Biochemist: The site features an arginine on a helix, set between a glutamate and a short run of mixed polar and greasy residues. It belongs to our target, a VRR-NUC domain-containing protein from unclassified Caudoviricetes.

The target sequence is: MTPEGKVKKFIDKYMAEHFPEAWKYNPPGGAFGKAGVPDKFFLYKGVLIAIEAKAEDGKPTKLQLRNLQQLKEQGAIAAIVKGENLERMDQIRKAVKELLVKRGVETW

The starting antibody Fv is: VH: QVQLQQSGPELVKPGVSVKISCKASGYTFTDYPMYWVKQRPGQGLEWIGWIYTRYGKTKYNEKFKGKATLTADTSSSTASMQLSSLTSEDSAVYFCARFDGFALDYWGQGTSVTVSS VL: DIVLTQSPASLAVSLGQRATISCRASESVTSVLGSLMNWYQQKPGQPPKLLIYRASYLESGIPARFSGSGSRTDFTLTINPVEADDVATYYCQQSDASPRTFGSGTKLEIK

Here is the predicted structure of the unmutated complex.
């Protein structure tokens, strides 16, 4: 398993534990996929969560950063997770909670 | 009524170890990491590390590796920190605090550790 | 490590006036998730108490006379109007990078 693949599995484990009801989609890569889209999407109670996974020493491309910013502008929770960063995942989780509370949706 | 209740003050000799406990109530203990913070008199606050209470996974400030050991007991909702090989530099108030994703929203009352010969 | 430099180190303010406390980070603490800078109040013999998170959001139960602003490296806590209960030390703290770091503190007194 590649270093980035380990990060993707870590994100999956975290999201399954804390958001078991979330709808999950991993966009395909390669020539048929849209360029620079985040690796993982989760939809939880109306909140779109978009995560770009990177190995510890990896960097997002300019196109990846642009897509994340556009998703954020449209109301998604967008983030980059570099390595198996529990602290960043906790920050994403809190951002989701704040948005749900603002919308009057019952949270944890 | 989130509460973090820490164990009482410790007066100890150099070279020994001490264990500080932090008992959580009023929330689901395994949903929030526990942070530990040191405050020496006349000095600021220092982050020691955190523990992910569900699995016992830890992360330490490099400054405290080998000094502090963090554990959690989910059956009693208690986080603990052991400080080893104590010196006068370890005399401080130590806090546990709950991390909510952005900030430390609830803090224990603090545990004073005094190291004297 | 991200160094947080607070100014001033101490501040004396008359009741009813405005107090302004600055926190400068050695590196940006702003990401796609926002500005990850927090403010705490600490009175003697007590633990710190969260006032402001993510630079500008007021914690539940904290009076509206506390406010925060700033982004990237420059952040400000404002207390307006200052009341006697505000005598304390104030700390900024960043949650963007590991290790988490705190500012050196600003002591507020009533003159």
């Amino acid at each position: 398993m590649t270093p980035e693949g380990k990060v993707k599995k870590f994100i999956d484990k975290y999201m399954a534990e804390h958001f078991p009801e979330a709808w999950k989609y991993n966009p395909p890569g390669g020539a048929f996929g849209k360029a620079g889209v985040p690796d993982k999407f989760f939809l939880y109670k109306g909140v779109l969560i978009a995560i770009e996974a990177k190995a510890e020493d990896g960097k997002p491309t300019k196109l990846q950063l642009r897509n994340l910013q556009q998703l954020k502008e449209q109301g998604a929770i967008a983030a980059i997770v570099k390595g198996e960063n529990l602290e960043r995942m906790d920050q994403i989780r809190k951002a989701v909670k704040e948005l749900l509370v603002k919308r009057g949706v019952e949270t944890w | 009524q989130v509460q973090l209740q820490q164990s009482g003050p410790e007066l100890v000799k150099p070279g020994v170890s001490v264990k500080i406990s932090c008992k959580a109530s009023g929330y689901t203990f395994t949903d929030y990491p526990m942070y530990w913070v040191k405050q020496r008199p006349g000095q600021g606050l220092e982050w020691i590390g955190w523990i992910y209470t569900r699995y016992g996974k830890t992360k330490y400030n490099e400054k405290f590796k080998g000094k502090a050991t963090l554990t959690a007991d989910t059956s009693s909702s208690t986080a603990s920190m052991q400080l080893s090989s104590l010196t006068s530099e370890d005399s401080a108030v130590y806090f546990c605090a709950r991390f909510d994703g952005f900030a430390l929203d609830y803090w224990g009352q603090g545990t004073s550790v005094t190291v004297s010969s | 490590d991200i160094v947080l430099t607070q100014s001033p180190a101490s501040l004396a303010v008359s009741l009813g006036q405005r107090a302004t406390i600055s926190c400068r980070a050695s590196e940006s603490v702003t990401s796609v998730l926002g500005s990850l800078m927090n403010w705490y109040q600490q009175k003697p013999g007590q633990p710190p108490k969260l006032l402001i998170y993510r630079a500008s959001y007021l914690e539940s139960g904290i009076p509206a006379r506390f406010s925060g602003s700033g982004s990237r490296t420059d952040f400000t806590l404002t207390i307006n109007p200052v009341e006697a209960d505000d005598v304390a030390t104030y700390y900024c703290q960043q949650s963007d990078a590991s290790p988490r770091t705190f500012g050196s503190g600003t002591k507020l007194e009533i003159k």

Structural biologist: That arginine is R88, numbering sequentially along each chain. Residues marked VH or VL are the antibody's, and the rest are the target's. Every structure and binding outcome here is a prediction, with no measured affinity behind it.

Biochemist: VH Y52 in CDR-H2 rests against L86. How does the VH Y52E candidate fare against the starting design, our running best?

Structural biologist: It is predicted to fare far worse, with no reliable binding pose. Glutamate probably suits the leucine poorly and brings negative charge close to E17.

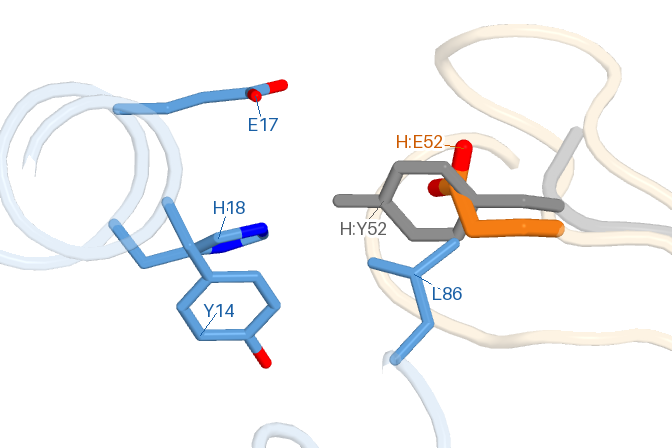
VH Y52E, laid onto the earlier design's pose near Y14, E17, H18 and L86, with the old side chain gray, the new one orange and target residues blue. Here and below, any dashes link polar atoms that lie close in one sampled model; the description keeps to bonds found in a majority of the models.

Biochemist: VL D96 in CDR-L3 holds R88 through a salt bridge and a backbone hydrogen bond. True or false: VL D96G would boost affinity.

Structural biologist: False; predicted affinity falls sharply, and the docking becomes uncertain. Glycine keeps a backbone but has no carboxylate, which suggests the charge pairing matters.

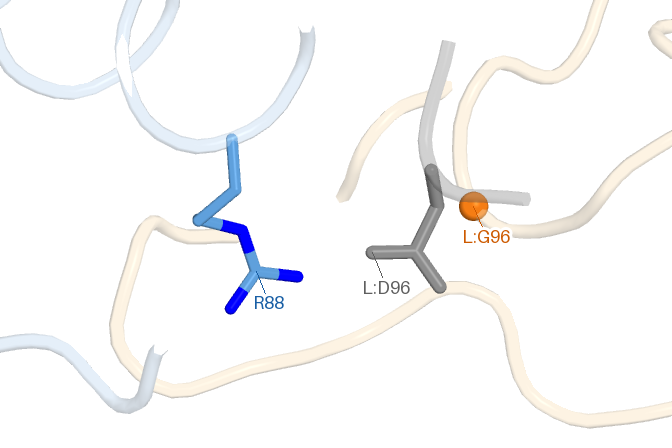
VL D96G beside target R88.

Biochemist: VH G101 in CDR-H3 only grazes D90, Q91 and K94. Which way does binding move with VH G101N?

Structural biologist: Steeply downward in the prediction, leaving no trustworthy pose. Asparagine may disturb this loop, but the contacts don't establish a cause.

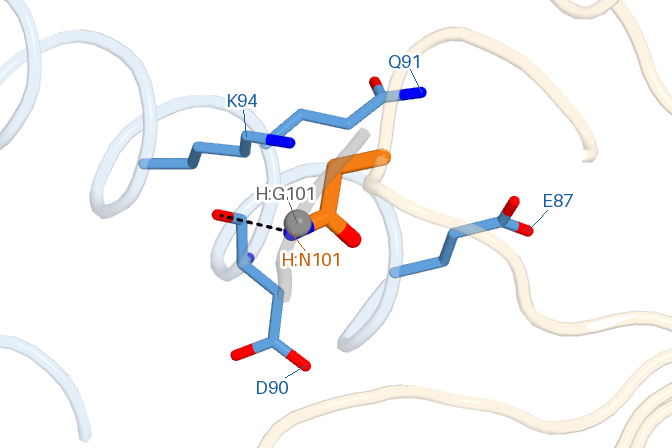
VH G101N among target E87, D90, Q91 and K94.

Biochemist: Back to VL D96 and its two links to R88. How does VL D96S compare?

Structural biologist: Far worse, as modelled, and again the complex cannot be placed with confidence. A neutral hydroxyl apparently cannot stand in for the negative charge.

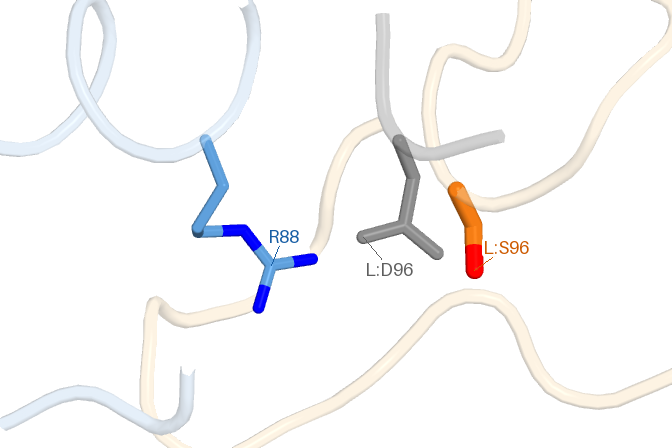
VL D96S beside target R88.

Biochemist: VH W50 in CDR-H2 lies against E87 and hydrogen-bonds to it. Would VH W50D raise affinity?

Structural biologist: No, computed affinity drops heavily and no convincing pose emerges. The replacement removes a broad ring and its hydrogen-bond donor, and the new acid likely repels E87.

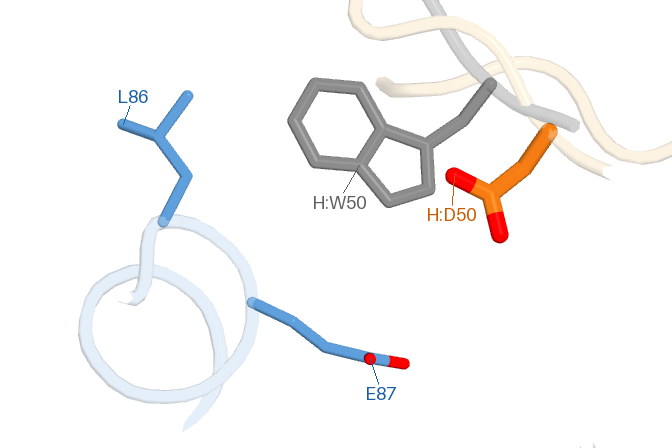
VH W50D near target L86 and E87.

Biochemist: VL L36 in CDR-L1 brushes R88 and Q91. What is the direction for VL L36F?

Structural biologist: Upward: predicted binding improves greatly, and this becomes the running best. The ring settles against Q91, and VL V32 gains packing with L68 and A79, although VH D31 loses its backbone hydrogen bond to R93. The larger, flat side chain probably fills spare room and seats the loop better.

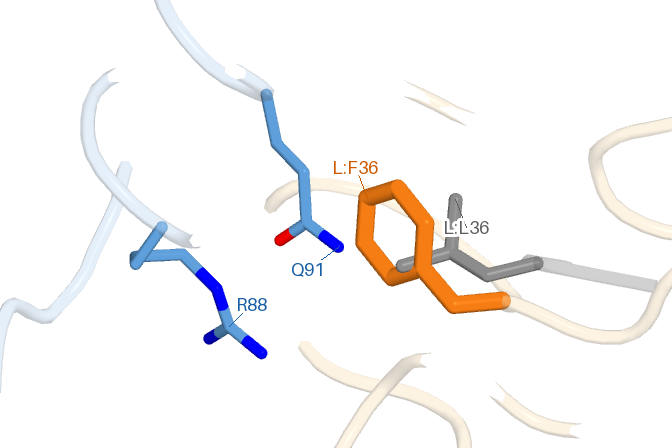
VL L36F next to target R88 and Q91.

Biochemist: On that background, VH Y55 in CDR-H2 hydrogen-bonds to E17 and leans on E17 and L86. How does VH Y55F fare?

Structural biologist: About equally, by prediction, so we keep the tyrosine. Phenylalanine makes only glancing contact with E17, suggesting that these interactions add little.

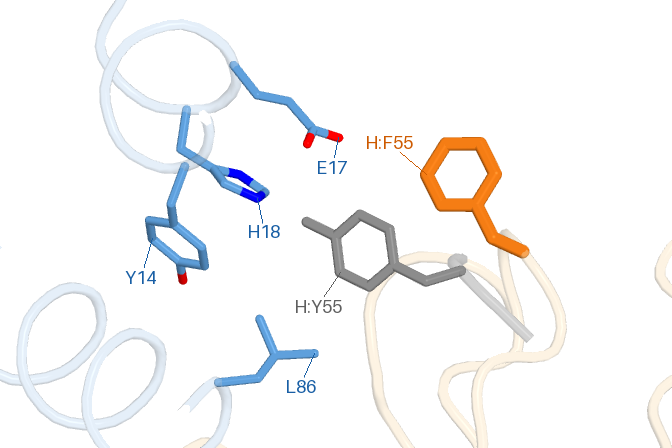
VH Y55F near target Y14, E17, H18 and L86.

Biochemist: VH D100 in CDR-H3 forms a salt bridge with K94. True or false: VH D100N boosts affinity.

Structural biologist: False; expected affinity stays level, and the running best stands. Asparagine hardly reaches K94. The bridge seems dispensable, perhaps because water satisfies those charges nearly as well.

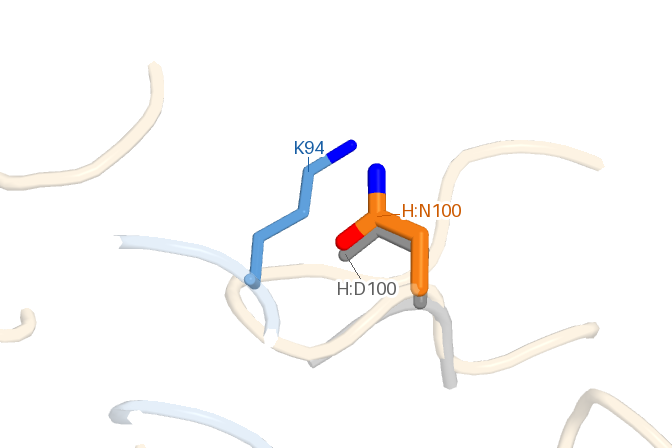
VH D100N beside target K94.

Biochemist: VH G101 still just skims D90, Q91 and K94. Does VH G101H shift binding either way?

Structural biologist: No clear shift is predicted, so glycine stays. Histidine packs against D90 and K94, with a backbone hydrogen bond to Q91. Meanwhile, VH Y52 loses a hydrogen bond to the L86 backbone, VH R54 its salt bridge with E17, and VH Y55 its packing on E17. Gains and losses may cancel. Size alone cannot readily explain the asparagine result, though that candidate also lacked VL L36F.

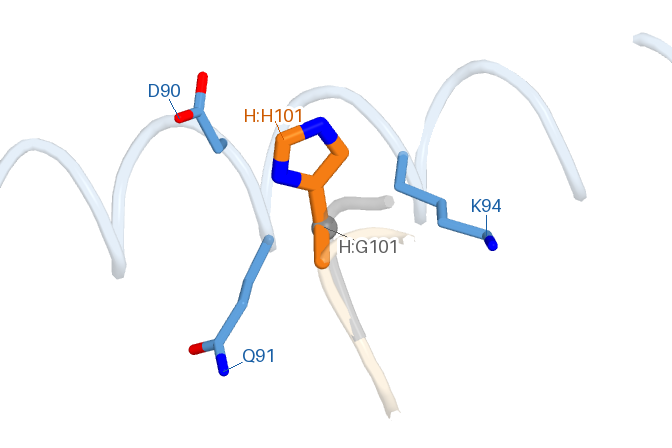
VH G101H among target D90, Q91 and K94.

Biochemist: VL R54 in CDR-L2 makes a salt bridge with E98. How does VL R54N do against the running best?

Structural biologist: Much the same in the model, and it is not carried forward. Asparagine has no lasting contact with the target, so this charge pair also looks optional.

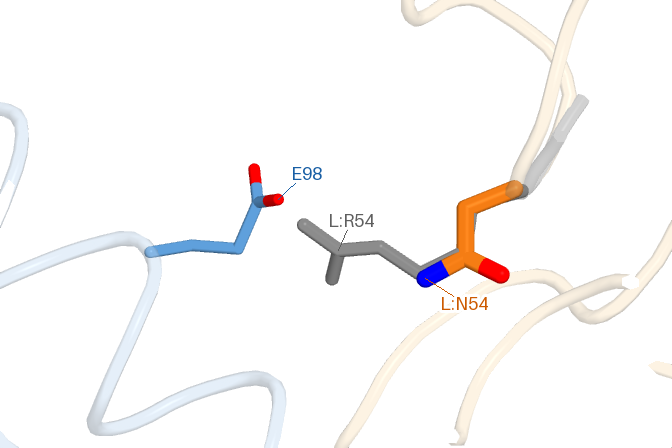
VL R54N near target E98.

Biochemist: VH F102 in CDR-H3 lies across Q91, K94, A95 and E98. True or false: VH F102Y increases affinity.

Structural biologist: False; computed affinity holds steady, so phenylalanine remains. Tyrosine packs against Q91, K94 and E98 and adds hydrogen bonds to E98 and the A95 backbone. Those bonds may only repay the cost of stripping water from the hydroxyl.

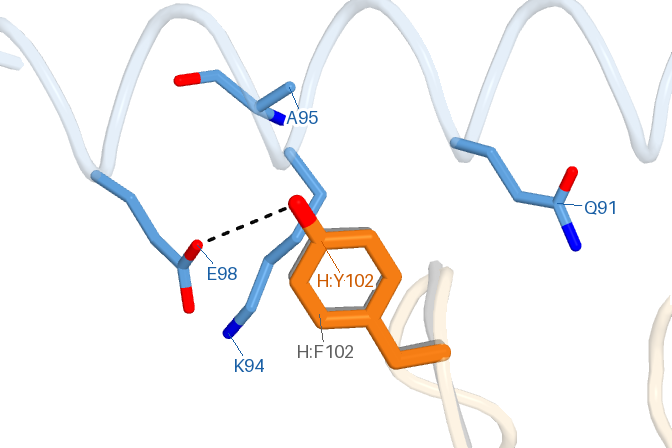
VH F102Y against target Q91, K94, A95 and E98.

Biochemist: VL S95 in CDR-L3 has a backbone hydrogen bond to Q91. Which direction does VL S95P take us?

Structural biologist: Downward: modelled binding deteriorates, and serine stays. Proline scarcely meets Q91, and neighbouring VL D96 loses its backbone hydrogen bond to R88. Proline's rigid ring probably bends the loop away from the geometry both bonds need.

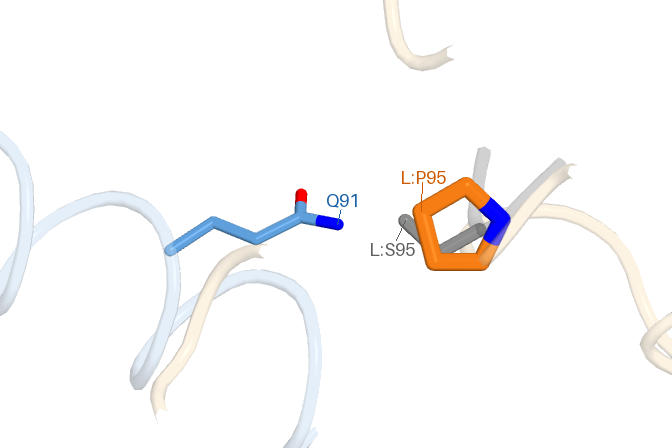
VL S95P beside target Q91.

Biochemist: VL S31 in CDR-L1 makes only light contact with R88. How does VL S31D fare?

Structural biologist: It is predicted to fare better, and joins VL L36F in the running best. Aspartate forms a salt bridge with R88, and VL F36 now packs against that arginine too, while VH D100 lets go of K94. Arginine's broad charged tip can engage two carboxylates, which likely explains the gain.

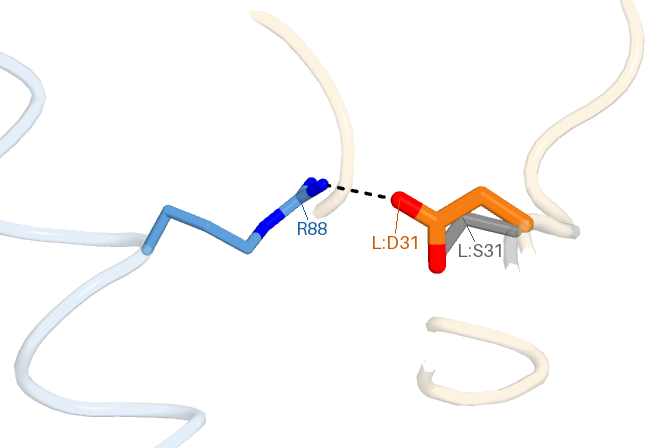
VL S31D beside target R88.

Biochemist: In that design, VL D96 retains its salt bridge and backbone bond to R88. Would VL D96L boost affinity?

Structural biologist: No, predicted affinity goes down, so we keep the aspartate. Leucine only grazes R88, and VL F36 loses its packing there. VL L33 picks up contact with R88 and the VH D100 bridge to K94 returns, but these don't compensate. As with glycine and serine, the missing charge is the likely cause.

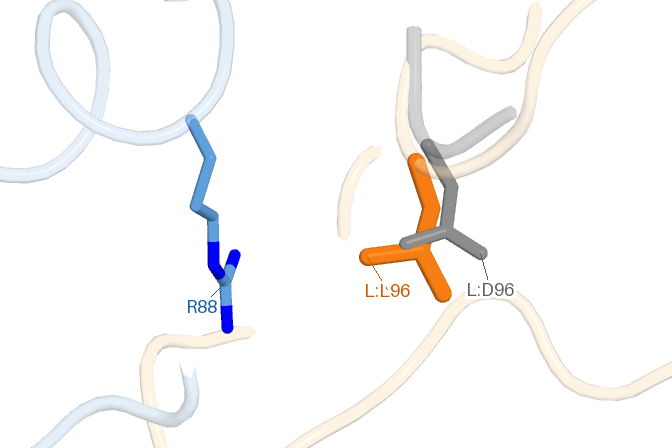
VL D96L beside target R88.

Biochemist: VL D31 is the other acid paired with R88. Which way does binding go with VL D31N?

Structural biologist: Downward, according to the prediction, leaving the running best unchanged. Asparagine makes little contact with R88. Packing is lost between VL F36 and R88, VL V32 and K72, and VH F102 and E98, while VH Y55 gains a hydrogen bond to H18 and VH D100 regains K94. Asparagine is nearly aspartate's shape, so charge appears to be what counts.

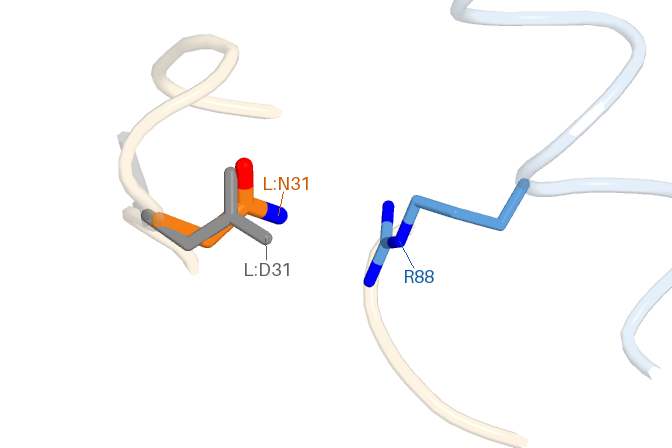
VL D31N beside target R88.

Biochemist: Which design is best overall?

Structural biologist: The one carrying VL L36F + VL S31D, which has a confidently modelled interface and is predicted to bind far better than the start.

Its sequence is: VH: QVQLQQSGPELVKPGVSVKISCKASGYTFTDYPMYWVKQRPGQGLEWIGWIYTRYGKTKYNEKFKGKATLTADTSSSTASMQLSSLTSEDSAVYFCARFDGFALDYWGQGTSVTVSS VL: DIVLTQSPASLAVSLGQRATISCRASESVTDVLGSFMNWYQQKPGQPPKLLIYRASYLESGIPARFSGSGSRTDFTLTINPVEADDVATYYCQQSDASPRTFGSGTKLEIK

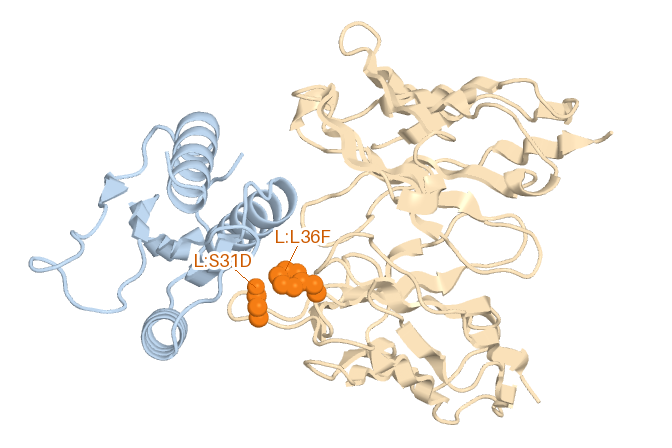
The whole final complex, with the target pale blue, the binder pale orange and the side chains that differ from the start as orange spheres.

Biochemist: So what does this target want from a binder?

Structural biologist: The predictions favor surrounding R88 with aspartates at VL 31 and VL 96, plus an aromatic ring at VL 36 that also covers Q91. They favor keeping VH W50 against E87 and VH Y52 against L86, though only acids were tried in their place. Either phenylalanine or tyrosine serves at VH 102. VL V32 and VL L33 supply hydrophobic packing around A79, but were never varied.

The salt bridges to K94 and E98 and the hydroxyl of VH Y55 each look expendable. The predictions argue against neutralizing either partner of R88, putting acids at VH 50 or VH 52, or placing proline at VL 95, and they call for caution with asparagine at VH 101.